# Designing a minibinder for a Colwellia DUF2384 domain-containing protein

The target is a DUF2384 domain-containing protein from Colwellia.

Target sequence: MEKKDISSNYHKLEKCCGEFFDEKEKIYFFPLIASWAGSDRQAVSWFQNEKIPALGGKTGLEICRNNQMNDFLHYIRQIEYGGFS

Starting binder sequence: SAEEEALRRVVALFNFKRFRIRTLLEEIRQSGSASPELLRAAERLSRRFDRFWEMLERREDAALVRRYQRVFRALFREFEEIAARFEAQ

Co-folded model of the target and the binder:
């Protein structure tokens, strides 16, 4: 999976929040978030609209705009590490 | 503590799964093509996710994480079965 593939395959996520992630982060997180949410479109809906109680009731978009990317990435890692086998 | 961190991970994962079931339920409702049985199953699962979320949101049940793992797996498996049935239509 190359850089072009990630942007074109996850066009909605790229448009919505690509500015907050470097290329390595996009290659890792876009497929992961889209898979968890069900699609690129649903991942955008989650990122923009779903309030996260653990992050003070803010959405992912709000967290990223407030320069709290480390908190957001930590939350994403908690979802990944908390998976049920 | 290790138990508190484990609880935060379970809460984060469950919150995301709860979002997924709500999204699936809305797609089923909007499709107009799902059987009444499938719709009722999705609605029941959504309510079970909500009830379980309320227990976890209180964070009073940190010691219950291991006891609830079987419930988590069953809920997730049922979600995947419903999603597969919807996609097969």
């Amino acid at each position: 999976m190359e850089k072009k593939d990630i942007s074109s395959n996850y066009h909605k996520l790229e448009k919505c929040c690509g500015e907050f992630f470097d290329e390595k982060e996009k290659i890792y997180f876009f497929p992961l978030i889209a898979s968890w949410a069900g699609s690129d479109r649903q991942a955008v809906s989650w990122f923009q609209n779903e309030k996260i109680p653990a992050l003070g009731g803010k959405t992912g978009l709000e967290i990223c705009r407030n320069n709290q990317m480390n908190d957001f990435l930590h939350y994403i890692r908690q979802i990944e590490y908390g998976g049920f086998s | 503590s290790a138990e508190e961190e484990a609880l935060r991970r379970v809460v984060a994962l469950f919150n995301f799964k709860r979002f997924r079931i709500r999204t699936l339920l809305e797609e089923i409702r909007q499709s107009g093509s799902a059987s009444p049985e499938l719709l009722r199953a999705a609605e029941r699962l959504s309510r079970r996710f909500d009830r379980f979320w309320e227990m976890l949101e209180r964070r009073e049940d940190a010691a219950l994480v291991r006891r609830y793992q079987r419930v988590f797996r069953a809920l997730f498996r049922e979600f995947e079965e419903i999603a597969a049935r919807f996609e097969a239509q």

All structures and outcomes here are computed predictions, not measurements of binding.

## Helix 1 and the target's helical face

What does R8->Y + F72->Y do to the starting binder?

Prediction: Affinity is expected to stay about the same. On helix 1, R8 only grazes target Q78, whereas Y8 rests against both A54 and Q78. On helix 3, Y72 comes just within reach of target G82. Hydrogen bonds also appear from binder R9 to target Q78 and from the binder's A12 backbone to target Y75, but the extra contacts bring no clear gain. The starting design remains the running best.

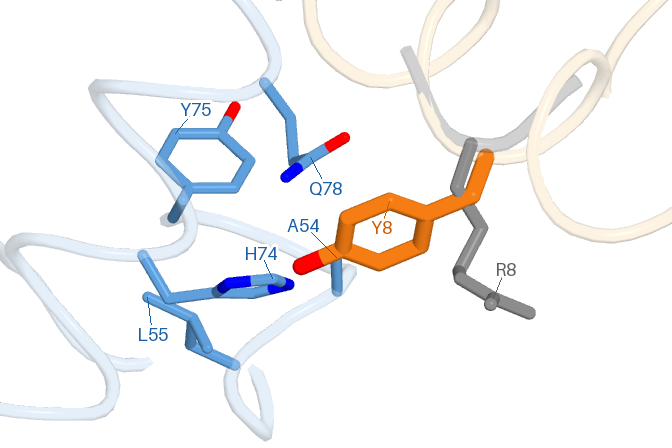
R8->Y near target A54, Y75 and Q78, with the old side chain gray, the new one orange and target residues blue. The close-ups each come from a single predicted structure, whose polar contacts are dashed; the discussion ignores those that don't recur across predictions.

How does F16->N + E27->D, both on helix 1, fare?

Prediction: This mutant is predicted to impair binding severely. Binder F16 lies against target W36, A37, W46 and I79, while E27 forms a salt bridge with target R41 and a hydrogen bond with Q42. The mutant cannot be placed reliably on the target. Small, polar asparagine probably suits that hydrophobic patch poorly, although the shorter reach of aspartate may contribute.

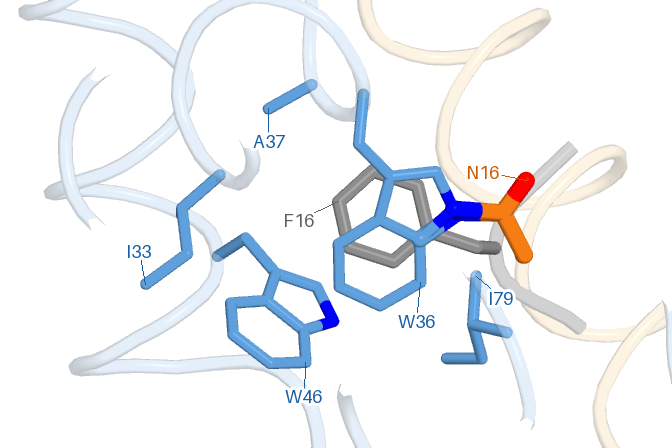
F16->N beside target I33, W36, A37, W46 and I79.

What about R9->F + R73->F?

Prediction: A large reduction in affinity is expected. Binder R9, on helix 1, leans on target Q78 and Y81, while R73, on helix 3, has no lasting contact. No convincing complex emerges. A rigid ring may fit badly at position 9, but the two changes cannot be separated.

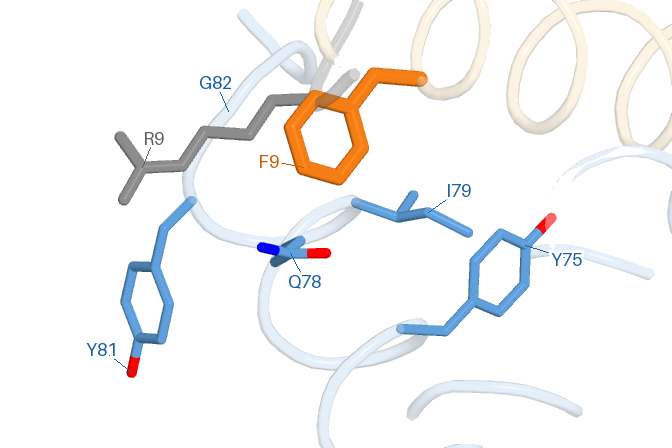
R9->F among target Y75, Q78, Y81 and G82.

Are the two helix 1 arginines interchangeable with lysine, in R9->K + R22->K?

Prediction: Binding is predicted to be greatly impaired. Besides R9's packing, the changes affect the salt bridge from binder R22 to target E50, and the model finds no dependable binding mode. Lysine keeps the charge, so arginine's reach or its flat, hydrogen-bonding tip may matter at one or both sites.

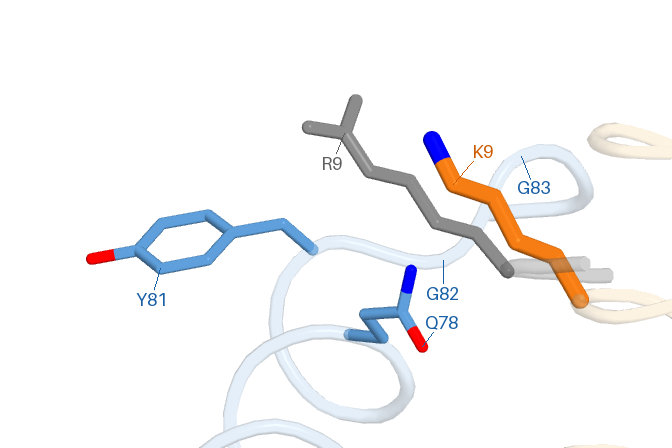
R9->K near target Q78, Y81 and G82.

What happens with L13->E + R22->K?

Prediction: The pair is expected to reduce affinity sharply. Binder L13, on helix 1, sits against target G82, G83 and F84, a loop-rich edge where backbone carbonyls could repel a carboxylate. The mutant's position on the target is uncertain, and because R22 changes too, glutamate cannot take all the blame.

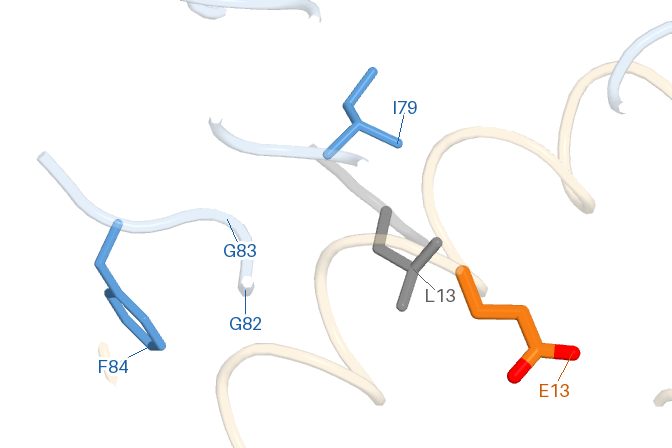
L13->E beside target I79, G82, G83 and F84.

And F19->L + R73->E?

Prediction: These changes are predicted to impair binding heavily. Binder F19, on helix 1, covers target A37, W46 and E50, and the mutant yields no trustworthy complex. Leucine may offer too little surface beside the tryptophan, though the charge reversal on helix 3 could also matter. The starting design is still the running best.

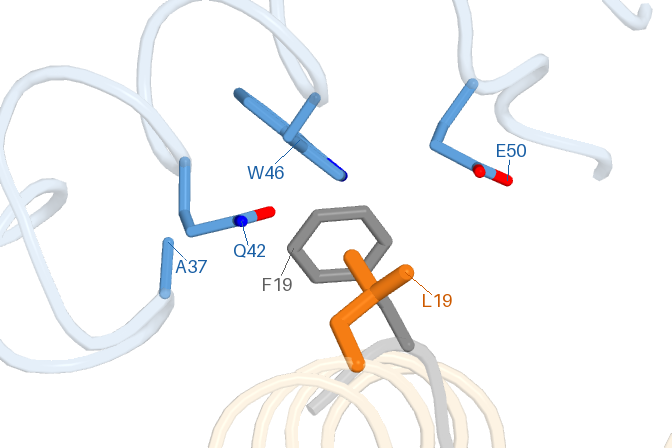
F19->L near target A37, Q42, W46 and E50.

## Helix 1 and the target's loops

What does L13->S do by itself?

Prediction: It is expected to enhance affinity greatly. Where leucine touches target G82, G83 and F84, serine touches only G82. Elsewhere, binder A12 gains contact with target Q78, and binder F19 with target S45. A smaller side chain plausibly lets helix 1 settle more closely along the target. This mutant becomes the running best.

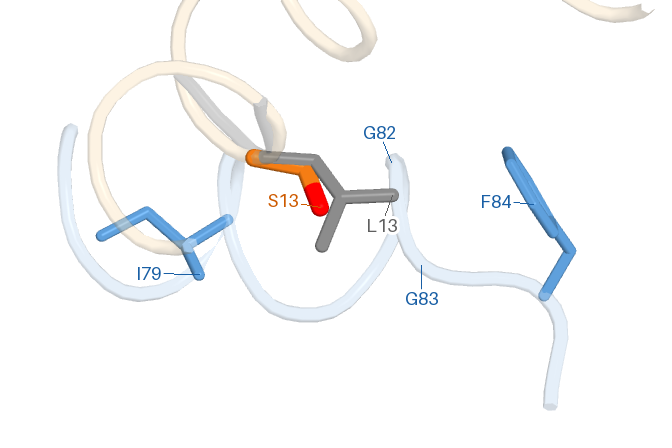
L13->S beside target I79, G82, G83 and F84.

With S13 in place, how does E5->Q + R22->Q fare?

Prediction: Binding is predicted to be much impaired. Binder E5, early in helix 1, merely brushes target Q78, while R22 pairs with target E50. No reliable arrangement of the complex is found. Neutral glutamine cannot form that salt bridge, making position 22 the likelier cause, though it is never changed alone.

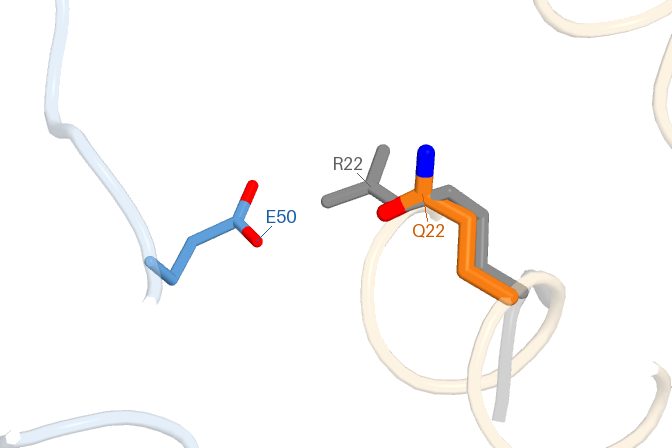
R22->Q opposite target E50.

What follows from R9->Q + N15->H, both on helix 1?

Prediction: The mutant is expected to enhance affinity. Binder Q9 keeps the packing on target Q78 and Y81. N15 only skims target K51, I52, P53 and Y75, whereas H15 hydrogen-bonds to the K51 backbone and rests on P53. Binder S13 also gains contact with target I79 and a hydrogen bond to the G83 backbone. Histidine's polar ring seems suited to a proline-bearing loop, but either change could be responsible. Both enter the running best.

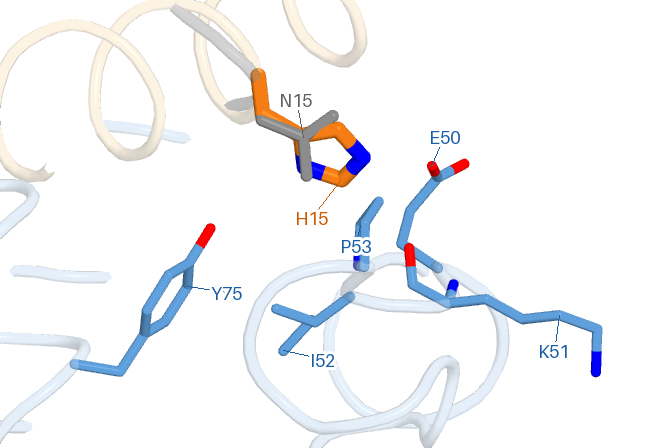
N15->H near target E50, K51, I52, P53 and Y75.

Does E87->Q, at the end of helix 3, make a difference?

Prediction: Binding is predicted to be essentially unchanged. Neither side chain engages the target, so this charge appears unimportant to the interface. The running best keeps E87.

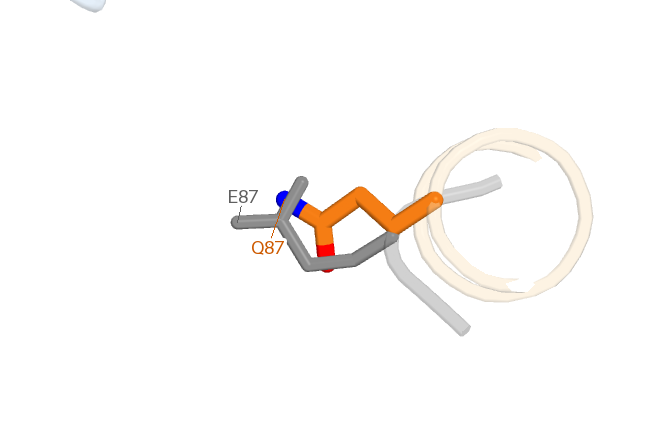
E87->Q, with no target residue close enough to draw.

How does helix 1 respond to F16->W + R20->N?

Prediction: A steep reduction in affinity is expected. Binder F16 occupies the patch around target W36 and W46, and R20 both touches target A37 and hydrogen-bonds to its backbone. The mutant has no well-defined placement. Tryptophan may be too bulky, or asparagine too short to reach the backbone. Together with the F16->N mutant, this suggests a patch sized for phenylalanine, though neither mutant isolates that position.

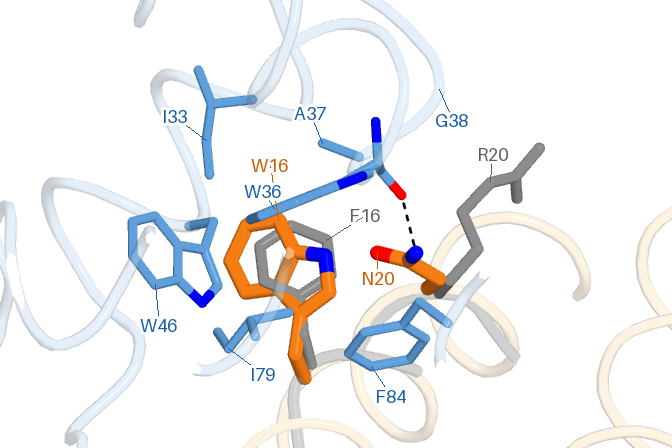
F16->W + R20->N near target W36, A37, G38, W46 and I79.

## Helices 1 and 3, the target's tail and the rim

What is the effect of Q9->N + F76->R?

Prediction: This pair is predicted to improve binding. Binder N9 still lies against target Q78 and Y81. On helix 3, F76 hardly reaches target F84, whereas R76 hydrogen-bonds to the G83 backbone. Binder S13 trades its bond to G83 for bonds to the backbones of target I79 and F84, and binder H15 loses its bond to target K51. Hydrogen-bond donors seem to suit the exposed backbone of the target's tail, although the credit cannot be divided. Both changes join the running best.

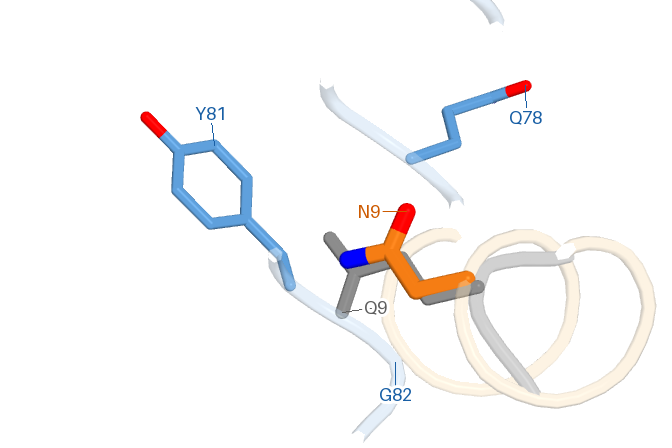
Q9->N beside target Q78, Y81 and G82.

Where does F19->W + Y68->F lead?

Prediction: Little change in affinity is expected. Binder W19 keeps the contacts with target A37, W46 and E50 and adds Q42. Position 68, on helix 3, stays clear of the target. Gains and losses elsewhere may cancel: binder S13, for instance, shifts its hydrogen bond from target F84 back to G83. Position 19 apparently has room for a larger ring, but neither change is kept.

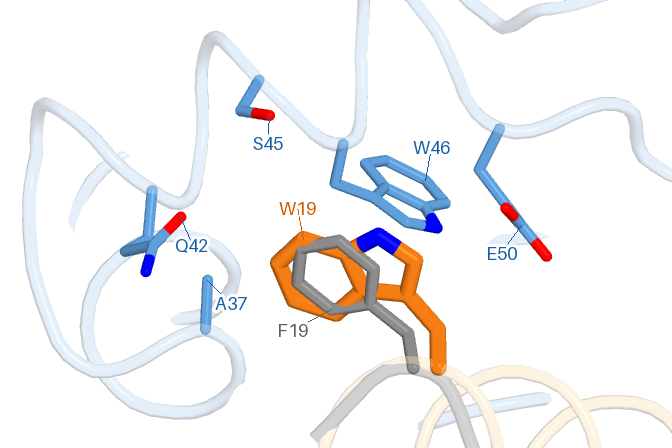
F19->W near target A37, Q42, S45, W46 and E50.

What about reversing a charge on helix 3 with R77->E?

Prediction: Predicted binding holds about level. Unlike its neighbor R76, binder residue 77 makes no steady contact with the target in either form, which probably explains the tolerance. R77 stays.

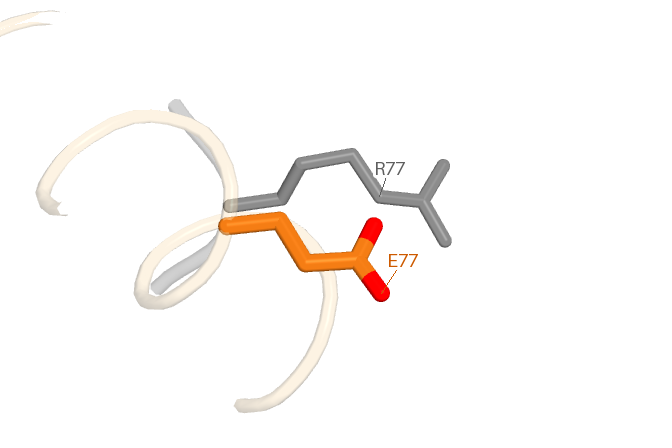
R77->E, with no target residue near enough to show.

How does R18->Q, on helix 1, compare?

Prediction: It is expected to leave affinity much as it is. Neither residue holds on to the target, and the loss of packing between binder H15 and target E50 has no evident cost. The running best is unchanged.

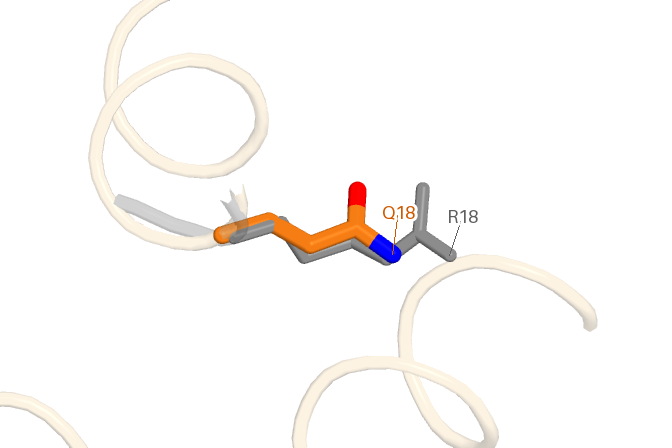
R18->Q, with no target residue within drawing range.

What does S13->E + R76->Y do?

Prediction: It is predicted to impair binding substantially. Binder E13 still touches target I79 and G82 but loses serine's backbone hydrogen bonds, and Y76 gives up the bond to target G83. Binder F16 and K17 also lose hold of target F84. New bonds from binder H15 and R20 to the backbones of target K51 and W36 do not compensate. The likely cause is a lost grip on the tail, since a carboxylate cannot donate to backbone carbonyls as serine can.

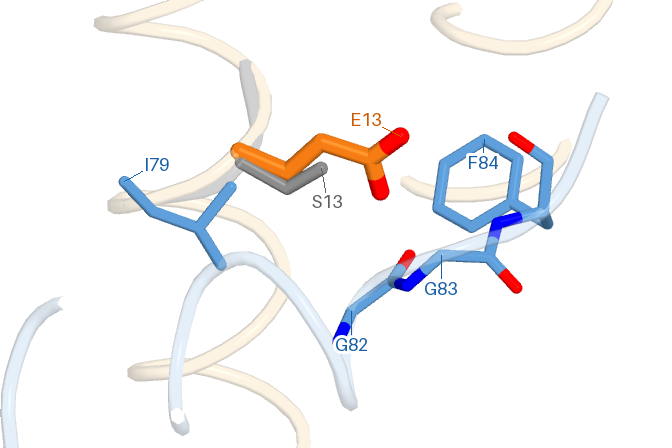
S13->E beside target I79, G82, G83 and F84.

What of A12->H + K17->Y, both on helix 1?

Prediction: Affinity is expected to be greatly reduced. Binder A12 nestles against target Y75, Q78 and I79. H12 adds contact with A54 and a hydrogen bond to Q78, but loses I79. Binder Y17 still touches target F84 but lacks lysine's bond to its backbone, and binder S13 loses F84 as well. Bulk at position 12 may lift the helix, or the missing lysine may release the tail.

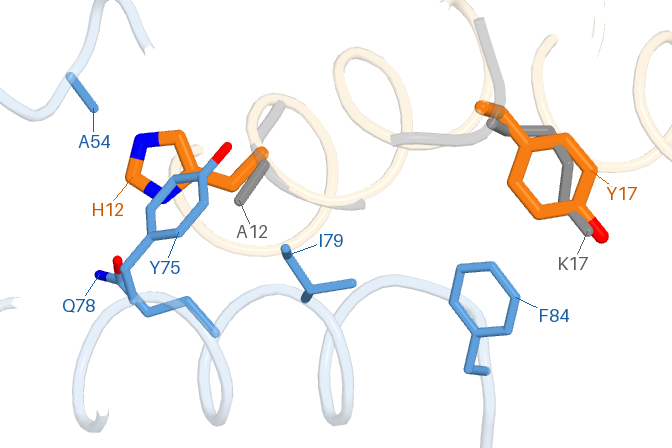
A12->H + K17->Y near target A54, Y75, Q78, I79 and F84.

Does F86->Y, late in helix 3, alter anything?

Prediction: No appreciable effect on binding is predicted. Both rings stay away from the target, so the added hydroxyl finds no partner there. F86 is retained.

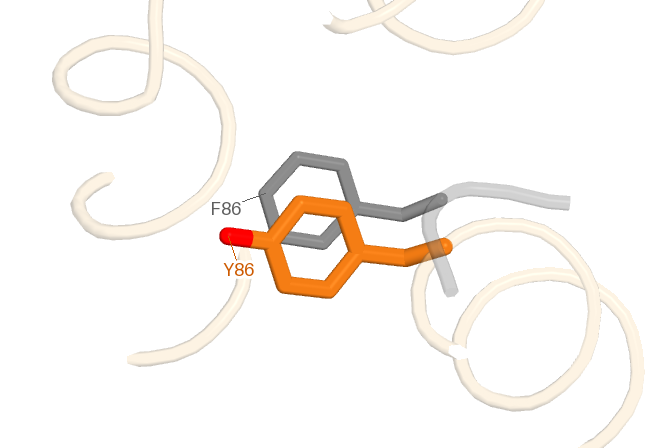
F86->Y, with no target residue close enough to appear.

What happens with T23->A on helix 1?

Prediction: Expected affinity remains about the same. Binder T23 packs against target Q42, which alanine scarcely reaches, so this rim contact seems to contribute little. The running best keeps T23.

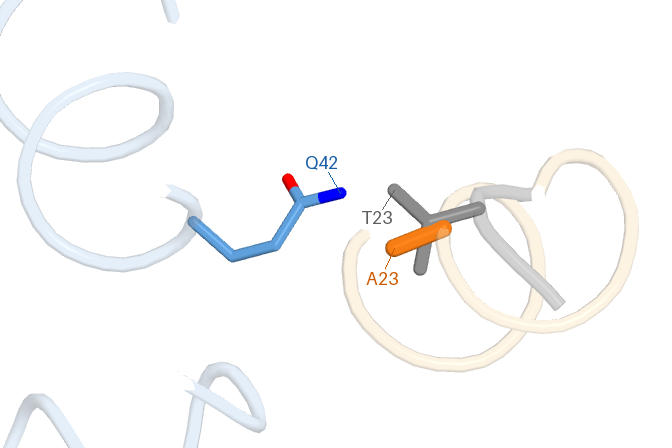
T23->A next to target Q42.

## What this target wants from a binder

The best design overall carries R9->N + L13->S + N15->H + F76->R. Its interface is modelled with confidence, and it is predicted to bind far better than the starting design.

Final binder sequence: SAEEEALRNVVASFHFKRFRIRTLLEEIRQSGSASPELLRAAERLSRRFDRFWEMLERREDAALVRRYQRVFRALRREFEEIAARFEAQ

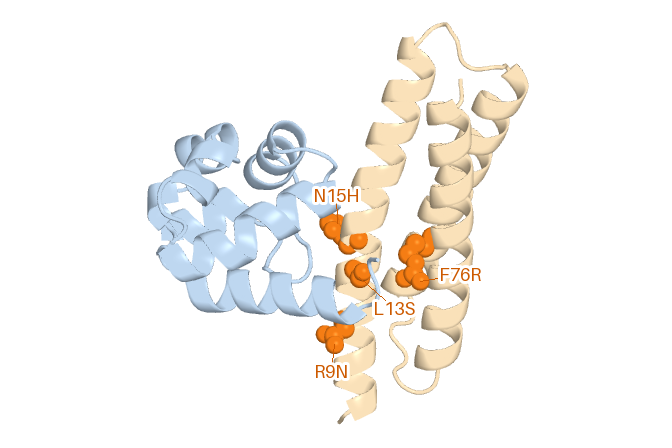
The final complex, with the target pale blue, the binder pale orange and side chains that differ from the start as orange spheres.

The predictions favor a binder whose helix 1 carries an aromatic center. F16 fills the patch of target I33, W36, A37, W46, I79 and F84, and position 19 takes phenylalanine or tryptophan against target W46. Around these, the binder's R20 bonds to the target's A37 backbone, R22 pairs with target E50, H15 rests on target P53, and a neutral amide at position 9 meets target Q78 and Y81.

Toward the target's tail, they favor small residues and hydrogen-bond donors. Binder A12 and S13 let the helix lie close, while S13, K17 and R76 bond to the target backbone at I79, G83 and F84, with binder F72 packing alongside. Serine at 13 is the only improvement traced to a single change.

The predictions discourage glutamate at binder position 13, bulk at 12, leucine at 19, phenylalanine or lysine at 9, and replacing F16, K17, R20, R22 or R76, though all these warnings come from paired changes. The substitutions tried at binder positions 18, 23, 77, 86 and 87 make little predicted difference.